The target is a PpiC domain-containing protein from a Verrucomicrobiota bacterium, and the sequence below may be only one domain of it. PpiC domains belong to the parvulin family, enzymes that help proline-containing peptide bonds switch between their two forms. The binder is a nanobody of 126 residues, numbered sequentially along the chain rather than by an antibody scheme.

Target sequence: MRQINAKRFITISPHMVEEYYQNHVRDFLQPDRVKLRMIYLAPESSPDVEATAKEVLSQVESGSDFSQLARKYSDYNRAGGGLFQDNNGWVERDGLKSELAEAAFQLRPGQASGIISLSTAQGAKAFYILQVEEVKKATVTPLSSIRDAIESTLVAAESEKVQKEWIDRLKRDAYIEKFL

Starting binder sequence: QVQLVESGGGSVQAGGSLRLSCAASGNTSGIFATGWFRQAPGKEREGVAALDWFDRDTYYADSVKGRFTVSLDNAKNTVYLQMNSLKPEDTALYYCAADSRFLDDGYLDLERYDYWGQGTQVTVSA

A model of the two together, with the target as the first chain:
């Protein structure tokens, strides 16, 4: 009964927020990520797909715009200039095939890879050329940017606990009246 | 942002055939693999067949090998599951799923897939 308005008395201290952050630091880890464009050349993309891949790489190395080359040659996201996925091109290492991840995560911003050849189950070869536009190193989201979110989480958790305790008291009171 | 719509389910006698379709819309450039899964009453959802959109490799559960074929129509962003020689134990709710991660394996694993359709019922009578 005296706990009905517990929300008005829930005080989340700076120490509680800091303790939550330290105990859940893994939840705030942002992994290494790259902003990626990909030119993909399927085995049937041209009569000599390897020669096509070499021609594309030559133009990349000569300073041609990678997104325009993707629009001309790529079998992947041609209209989007080869931009990888939906997340504005951002991808983690574990979102890529091993060989592509290895190449992508050693590139500097603006750098393109060489030609990466991968075989199909039938033994045909497909070719990939990657470009990294930006790199984000692994980091932990700073407490200062998420303090309010953590505080809200802690308020919600305490409010739920108080509400459950109040409901449990009501159930005990109803049981007693039933036997009277 | 990928939407998947299954169609082609229905009832058929044992030995019959059905073809399921999984039409993808939205940002389909983010699709790297499509898998077919099924769930029979009282059982867990299981991988049935899958296709990699790039190398066109196909993967099958042992229980369906030689009877089921998965294929892709790239122009329509649609994956098909041709189911032949159907058995009563193939009765299930069939789901298609799409993976937004460009991975090497795990094609029949539920946790690989990010987008799911609503499912289409397949019923095989004895």
């Amino acid at each position: 009964m005296r706990q009905i308005n517990a929300k008005r008395f829930i005080t989340i201290s700076p120490h509680m927020v800091e303790e939550y952050y330290q105990n859940h630091v893994r939840d705030f880890l942002q992994p290494d990520r790259v902003k990626l464009r990909m030119i993909y050349l399927a085995p049937e993309s041209s009569p000599d797909v390897e020669a096509t891949a070499k021609e594309v790489l030559s133009q990349v190395e000569s300073g041609s715009d990678f997104s325009q080359l993707a629009r001309k040659y790529s079998d992947y996201n041609r209209a989007g200039g080869g931009l990888f996925q939906d997340n504005n091109g951002w991808v983690e290492r574990d979102g890529l095939k091993s060989e592509l991840a290895e190449a992508a995560f050693q590139l500097r911003p603006g750098q393109a890879s060489g030609i990466i050849s991968l075989s199909t189950a039938q033994g045909a070869k497909a070719f990939y050329i990657l470009q990294v536009e930006e790199v984000k190193k692994a980091t932990v989201t700073p407490l200062s940017s998420i303090r309010d979110a953590i505080e809200s989480t802690l308020v919600a958790a305490e409010s739920e606990k108080v509400q459950k305790e109040w409901i449990d008291r009501l159930k005990r009171d109803a049981y007693i009246e039933k036997f009277l | 942002q990928v939407q998947l719509v299954e169609s082609g389910g229905g009832s058929v006698q044992a030995g019959g055939s059905l073809r399921l379709s999984c039409a993808a819309s939205g940002n389909t450039s983010g699709i790297f693999a499509t898998g077919w899964f099924r769930q029979a009453p009282g059982k867990e959802r299981e991988g049935v067949a899958a296709l990699d959109w790039f190398d066109r490799d196909t993967y099958y559960a042992d229980s369906v090998k030689g009877r089921f074929t998965v294929s892709l129509d790239n122009a329509k962003n649609t994956v098909y599951l041709q189911m032949n020689s159907l058995k009563p134990e193939d009765t299930a709710l069939y789901y298609c799923a799409a993976d937004s991660r460009f991975l090497d394996d795990g094609y029949l694993d539920l946790e690989r897939y990010d987008y799911w359709g609503q499912g289409t019922q397949v019923t095989v009578s004895a």

The site on the target mixes greasy and charged surface. M38, Y40, T120 and Y128 lie in strands, E99 and L100 in helices, and Y76, F84, Q85, D86, D94, G95, L96, K97, A121 and Q122 in loops. The nanobody meets it with all three of its binding loops. In CDR1, N27, S29 and F32 face Y76, N77, F84, Q85 and D86. In CDR2, D52 pairs with K97, F54 sits among M38, Y40, Y76 and Y128, and D55 and D57 reach T120 and A121. In CDR3, F102 covers the greasy centre while D104 meets K97 and S98.

Nothing here is measured: the structures are models, and the binding effects are predictions made by scoring those modelled interfaces. Each trial is compared with the parent sequence, meaning the best design so far.

## Trial 1: G30S

Suppose someone swaps in G30S, in CDR1. Would that be an upgrade for binding? No, the prediction is more of a wash, and the parent sequence stays as it is. The binder's G30 only grazes the target's Q85, while S30 rests against it more fully. Elsewhere the binder's Y107 gains a hydrogen bond to K97, but S29 loses its backbone hydrogen bond to Y76. These gains and losses may roughly cancel.

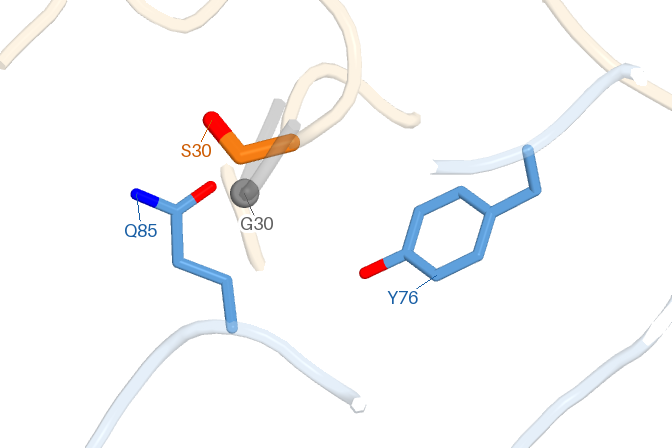
Close-up of G30S near the target's Y76 and Q85, with the old side chain in gray, the new one in orange and the target's residues in blue. These views use one predicted model apiece and draw its polar contacts as dashes; only those that persist from model to model count as bonds in the text.

## Trial 2: D52W

How does the D52W variant bind the target compared with the parent sequence? Far more weakly, according to the prediction, so D52 stays. In the parent, this CDR2 aspartate forms a salt bridge with the target's K97. Tryptophan carries no charge to offer that lysine and is much larger, and the model finds no reliable placement for it. Either change could be to blame; this trial can't separate them.

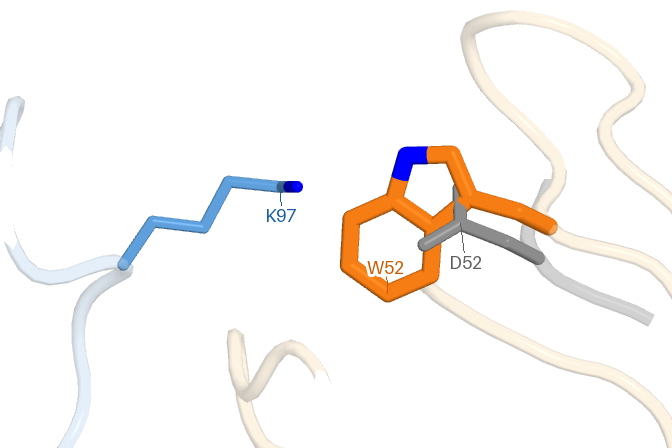
Close-up of D52W beside the target's K97.

## Trial 3: S29I, G30Y and F32Y

Claim: the variant with S29I, G30Y and F32Y, all in CDR1, is a better binder than the parent sequence. Agree or disagree? Disagree; it is predicted to bind far worse, and none of the three is kept. Before the change, S29 touches N77 and bonds through its backbone to Y76, G30 grazes Q85, and F32 lies against Y76, F84 and Q85. Afterwards, none of the three new residues has a dependable position. Since the mutations arrive together, the blame can't be divided among them.

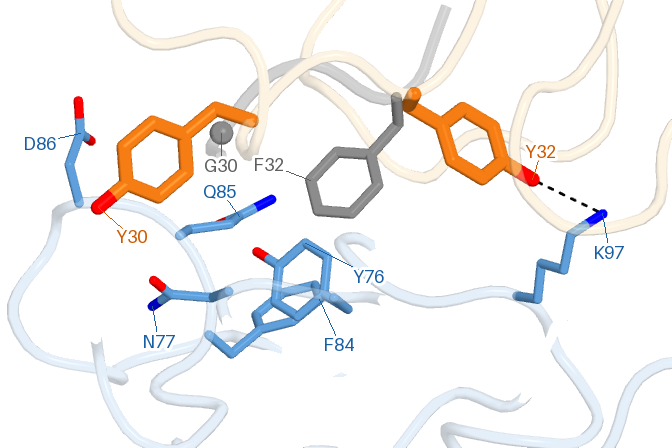
Close-up of G30Y and F32Y, with the target's Y76, N77, F84, Q85, D86 and K97.

## Trial 4: D104Y

What does D104Y, in CDR3, do to the interaction with the target? It is predicted to loosen it greatly, and the parent sequence is unchanged. D104 lies against K97 and hydrogen-bonds to S98, both its side chain and its backbone. It also sits near E99, which shares its negative charge. Tyrosine removes that awkward pairing, but also the charge that suits K97, and the second loss probably matters more. The model gives Y104 no clear resting place.

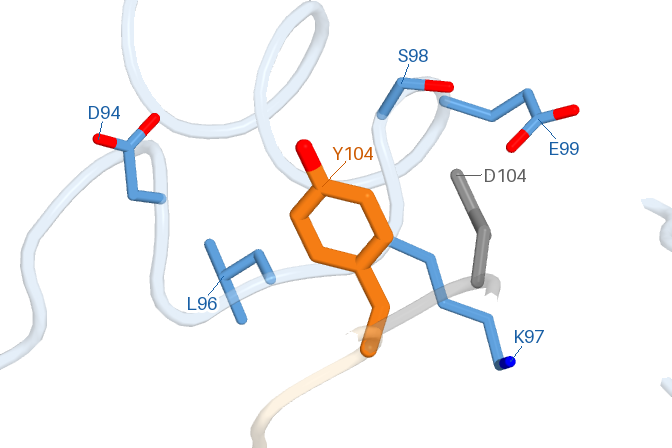
Close-up of D104Y, with the target's D94, L96, K97, S98 and E99.

## Trial 5: S29A

Does the S29A variant show enhanced affinity over the parent sequence? No, its predicted affinity is far lower, so S29 remains. This CDR1 serine touches the target's N77, and its backbone bonds to Y76. Alanine is smaller and lacks the hydroxyl, yet it still has a backbone that could make such a bond. The model can't settle where A29 goes, and the contacts alone don't explain so large a drop.

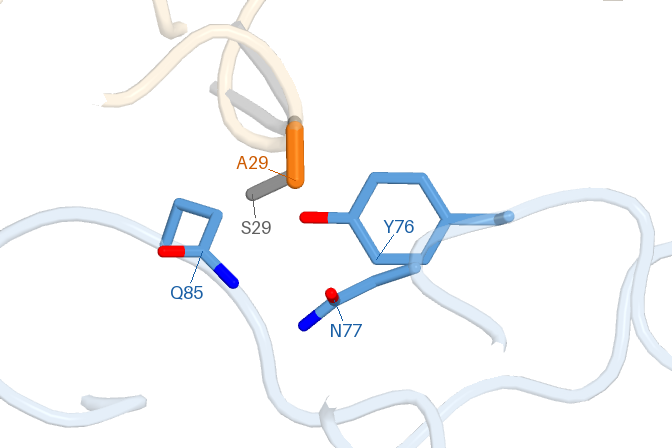
Close-up of S29A, with the target's Y76, N77 and Q85.

## Trial 6: R56S

Suppose someone swaps in R56S, in CDR2. Would that be an upgrade for binding? No, a large downgrade is predicted, and R56 stays. The arginine only skims the target's E44, at the edge of the interface. Serine gives up a positive charge near that negative residue, but such a slight contact hardly accounts for the size of the loss. With no trustworthy pose for S56, the cause stays open.

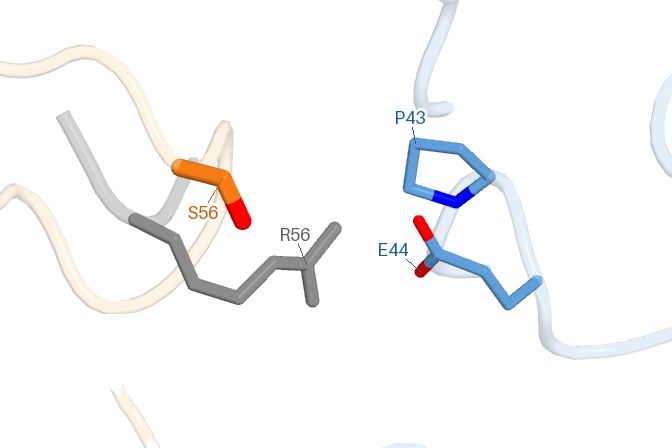
Close-up of R56S, with the target's P43 and E44.

## Trial 7: F32I

How does the F32I variant bind the target compared with the parent sequence? Far more weakly, by prediction, and F32 is retained. This CDR1 phenylalanine lies against Y76, F84 and Q85. Isoleucine is still greasy but has no aromatic ring, which suggests that greasiness alone isn't enough beside Y76 and F84. The model doesn't place I32 with any certainty.

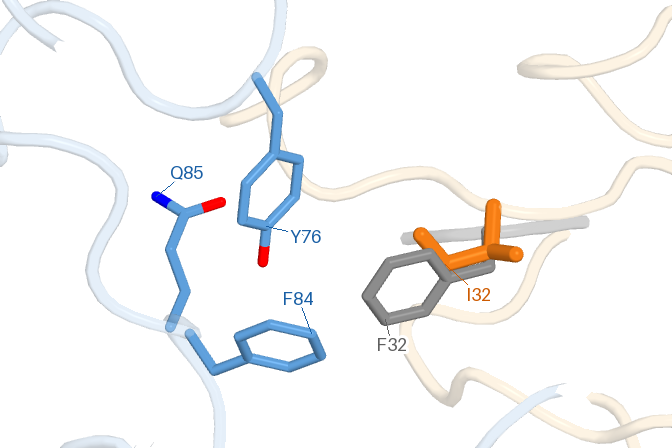
Close-up of F32I, with the target's Y76, F84 and Q85.

## Trial 8: G30Y, D55W and D104A

Claim: the variant with G30Y in CDR1, D55W in CDR2 and D104A in CDR3 is a better binder than the parent sequence. Agree or disagree? Disagree; it is predicted to bind far worse, and all three mutations are dropped. In the parent, G30 grazes Q85, D55 rests on T120, and D104 holds K97 and S98. None of the replacements is placed convincingly. D104A removes the charge facing K97, which may contribute, but the trial doesn't isolate it.

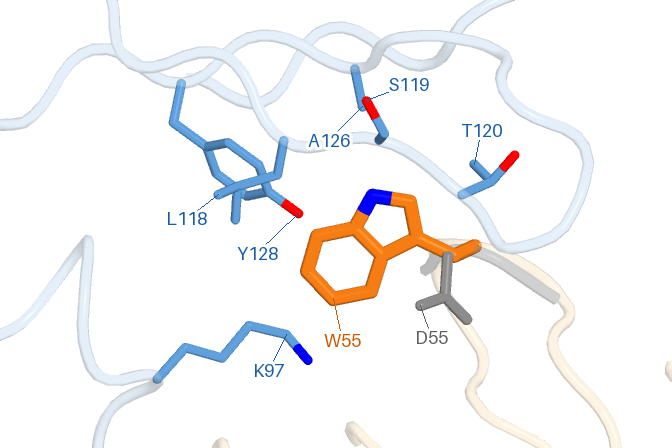
Close-up of D55W, laid onto the earlier design's pose, with the target's K97, L118, S119, T120, A126 and Y128.

## Trial 9: S100Q

What does S100Q, in CDR3, do to the interaction with the target? It is predicted to loosen it, plainly though not drastically, so S100 stays. The serine's backbone hydrogen-bonds to the target's Q85. Glutamine has a backbone too, so its longer side chain may be what fits poorly here. That is a guess, because Q100 has no settled position in the model.

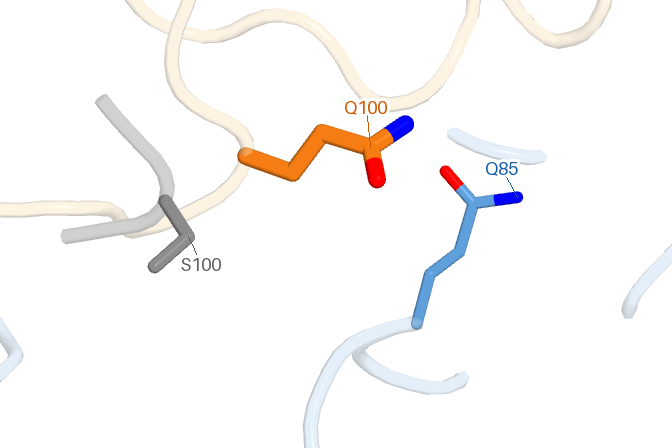
Close-up of S100Q beside the target's Q85.

## Trial 10: F54R

Does the F54R variant show enhanced affinity over the parent sequence? No, it is predicted to be far weaker, and F54 is kept. This CDR2 phenylalanine nestles among M38, Y40, Y76 and Y128, and its backbone bonds to Y40. Arginine brings a positive charge into a mostly greasy, aromatic neighbourhood, a likely mismatch. The model gives no firm view of R54.

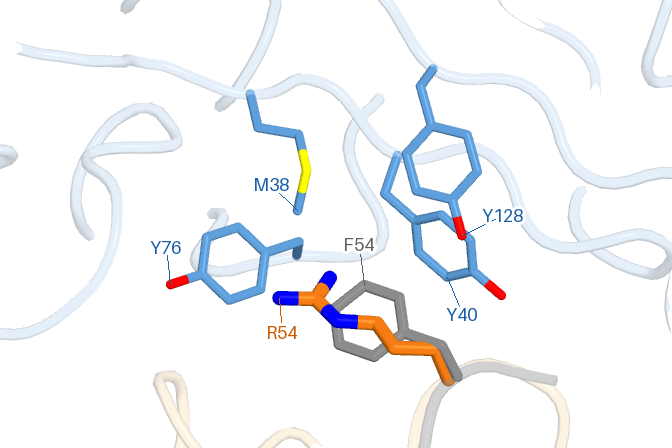
Close-up of F54R, laid onto the earlier design's pose, with the target's M38, Y40, Y76 and Y128.

## Trial 11: F32L, D55E and R56K

Suppose someone swaps in F32L, D55E and R56K together. Would that be an upgrade for binding? No, a large downgrade is predicted, and the parent sequence stands. D55E and R56K keep their charges, while F32L gives up the aromatic ring that meets Y76 and F84. That makes F32L a reasonable suspect, but only a suspect, since all three change at once and none of the new side chains is placed reliably.

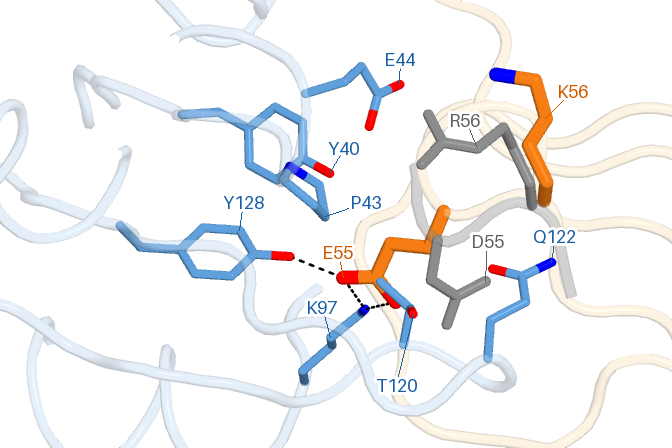
Close-up of D55E and R56K, with the target's Y40, P43, E44, K97, T120, Q122 and Y128.

## Trial 12: S29L

How does the S29L variant bind the target compared with the parent sequence? More tightly, by prediction, so S29L is carried forward into a new parent sequence. L29 keeps what S29 has: the backbone hydrogen bond to Y76 and the contact with N77. The binder's D57 also gains contact with T120. Leucine's larger greasy side chain may simply cover more surface than serine's.

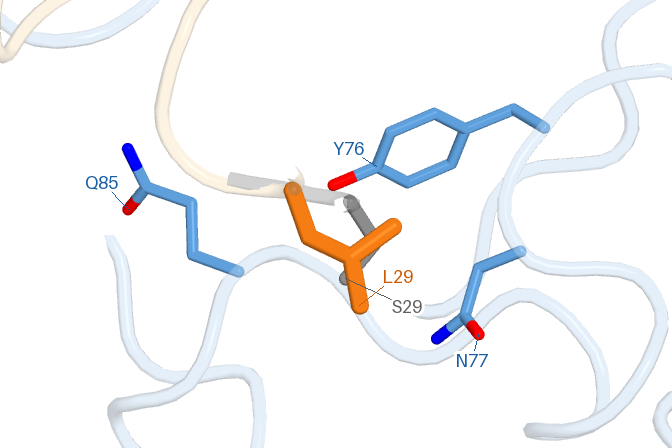
Close-up of S29L, with the target's Y76, N77 and Q85.

## Trial 13: F102L

Claim: the F102L variant is a better binder than the parent sequence, which now carries S29L. Agree or disagree? Disagree; it is predicted to bind far worse, and F102 remains. This CDR3 leucine keeps the backbone bonds to G95 and K97 and still touches M38, F84, L96, K97 and L100. It loses only Y128, while the binder's D55 gains a salt bridge with K97. The smaller, ring-free side chain may fill the centre less well, but the contact list looks too healthy to explain the size of the fall.

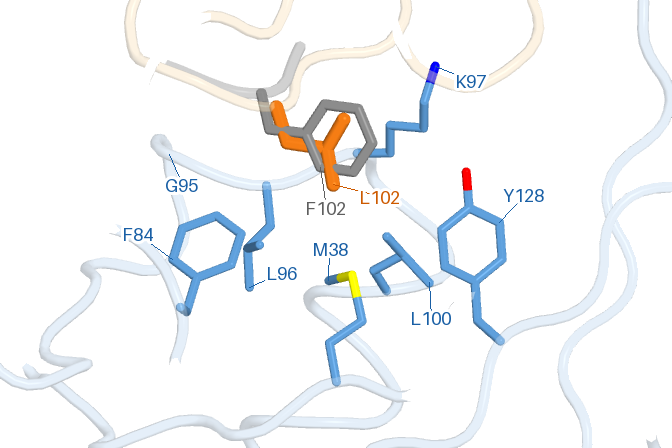
Close-up of F102L, with the target's M38, F84, G95, L96, K97, L100 and Y128.

## Trial 14: F54L

What does F54L, in CDR2, do to the interaction with the target? It is predicted to tighten it, and F54L joins S29L in the parent sequence. L54 keeps its backbone bond to Y40 and its contact with Y40 and Y76, but gives up M38 and Y128. The binder's G30 gains a backbone bond to Q85, while D52 loses its salt bridge with K97. Leucine stays greasy, which suits this pocket, though the contacts don't show why it should beat phenylalanine.

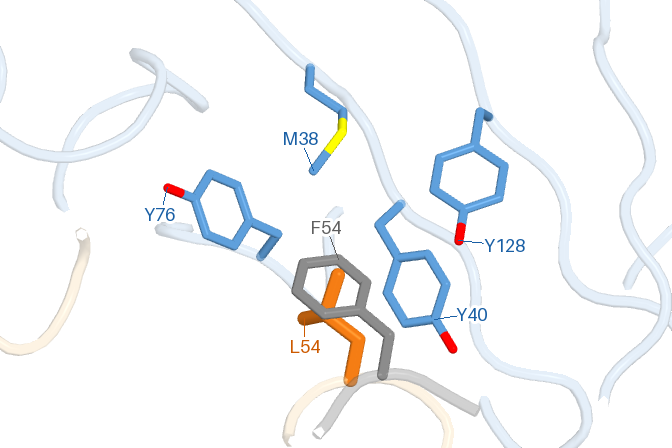
Close-up of F54L, with the target's M38, Y40, Y76 and Y128.

## Trial 15: D104G

Does the D104G variant show enhanced affinity over the parent sequence? No, its predicted affinity is far lower, and D104 stays. Glycine has no side chain to bond with S98 and merely brushes K97. The binder's S100 picks up a hydrogen bond to D86, but N27 loses its contact with D86, and L29 loses both Y76 and N77. Losing the negative charge beside K97 is the likeliest cause.

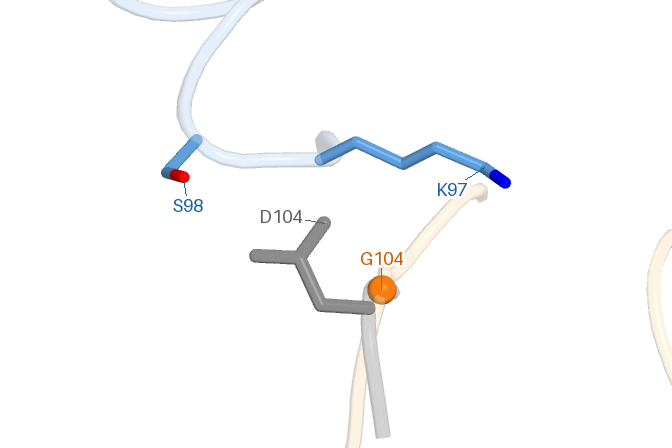
Close-up of D104G, with the target's K97 and S98.

## Trial 16: G30A, F32R and F102L

Suppose someone swaps in G30A, F32R and F102L together. Would that be an upgrade for binding? No, a large downgrade is predicted, and all three are set aside. F32R puts a charge where an aromatic ring meets Y76 and F84, a plausible source of trouble. Still, F102L also changes the centre, and no new residue has a dependable pose, so the trial can't assign the loss.

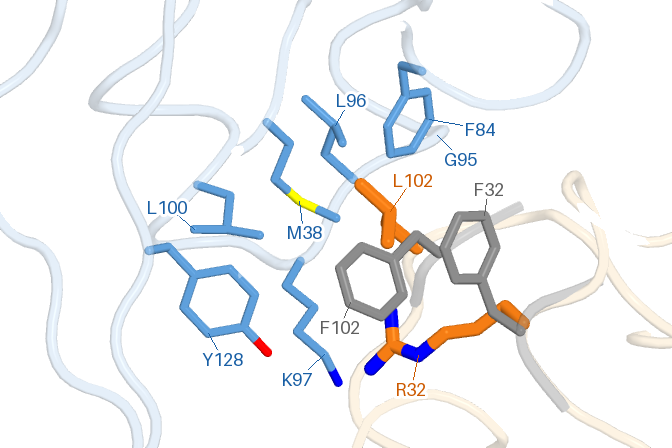
Close-up of F32R and F102L, laid onto the earlier design's pose, with the target's M38, F84, G95, L96, K97, L100 and Y128.

## Trial 17: G30S, D55T and F102L

How does the variant with G30S, D55T and F102L bind the target compared with the parent sequence? More tightly, by prediction, so all three join S29L and F54L. S30 swaps a backbone bond to Q85 for contact with Q85 and D86. T55 gives up T120 and only grazes Y40. L102 keeps its backbone bonds to G95 and K97 and its contact with M38, F84, K97 and L100, losing L96 and Y128.

Around them, N27's side chain bonds to the backbone of Q85 and S100 bonds to D86, while L29 lets go of Y76 and N77. Similar shifts at S100 and L29 accompany the heavy loss in D104G, so they can't explain the gain alone. Nor can any one of the three mutations claim it.

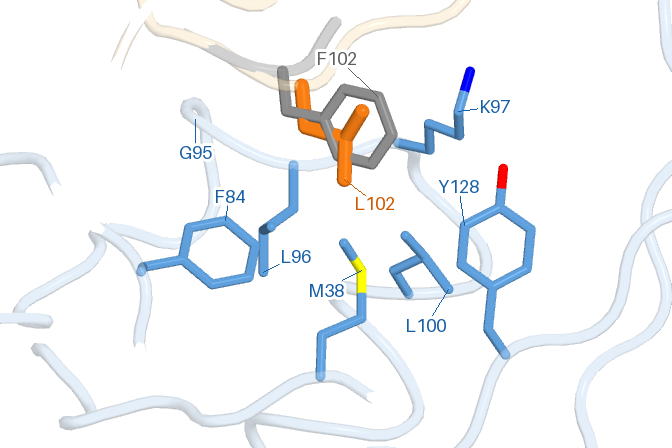
Close-up of F102L, with the target's M38, F84, G95, L96, K97, L100 and Y128.

## Trial 18: D57Y, S100G and R101T

Claim: the variant with D57Y in CDR2 and S100G and R101T in CDR3 is a better binder than the parent sequence. Agree or disagree? Disagree; it is predicted to bind far worse, and the parent sequence is kept. D57 touches T120 and A121 and bonds to the backbone of A121, S100 bonds to D86, and R101 rests on G95. The replacements put three contacts at risk at once, and none has a credible pose. Which one does the harm remains unknown.

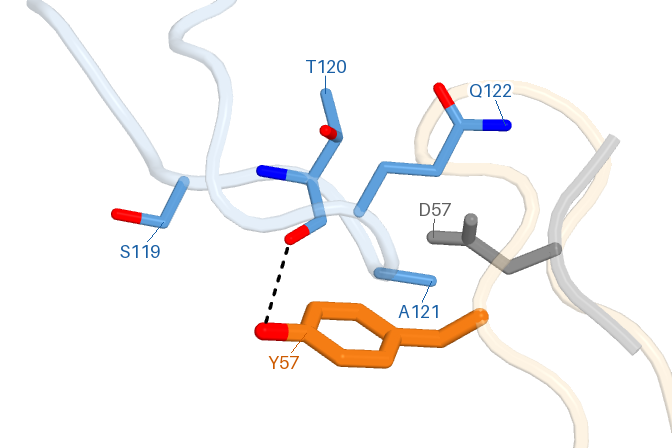
Close-up of D57Y, with the target's S119, T120, A121 and Q122.

## The best design

The best design overall is the one from Trial 17, carrying S29L, G30S, F54L, D55T and F102L. It is predicted to bind far better than the starting nanobody, with a confidently modelled interface.

Final binder sequence: QVQLVESGGGSVQAGGSLRLSCAASGNTLSIFATGWFRQAPGKEREGVAALDWLTRDTYYADSVKGRFTVSLDNAKNTVYLQMNSLKPEDTALYYCAADSRLLDDGYLDLERYDYWGQGTQVTVSA

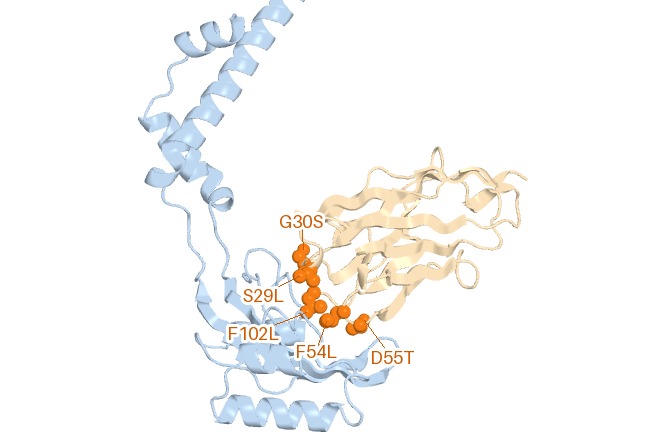
The whole final complex, with the target in pale blue, the binder in pale orange and the side chains that differ from the start as orange spheres.

## What this target wants from a binder

The predictions favor a greasy core ringed by well-placed polar groups. At position 54, beside Y40 and Y76, they favor a greasy side chain: leucine does better than phenylalanine, and arginine does far worse. At 32, against Y76 and F84, they favor keeping phenylalanine. Isoleucine fails there alone, while tyrosine, leucine and arginine fail only in company, so those three are less certain.

Position 29 favors leucine over serine, and alanine fares badly. Position 102, at the centre, depends on its surroundings: leucine is poor alone in one parent sequence, yet part of a successful trio in a later one. It is worth testing again whenever its neighbours change.

Among the polar positions, 104 most clearly wants its aspartate facing K97, because tyrosine and glycine each cost a great deal. Position 52 shouldn't become tryptophan, though its salt bridge with K97 can vanish without spoiling a design. Serine suits position 100, where glutamine is worse. D57 is best left alone near T120 and A121, though its only test comes in a group. Serine at 30 is harmless alone and present in the best design, while tyrosine there appears only in failing groups. Threonine at 55 is acceptable in the best design, but its own effect is unknown.

Above all, avoid placing charge in the greasy pocket or stripping it away opposite K97. Be careful, too, with quiet edge positions such as R56, where a change to serine is costly in prediction for reasons the contacts don't reveal.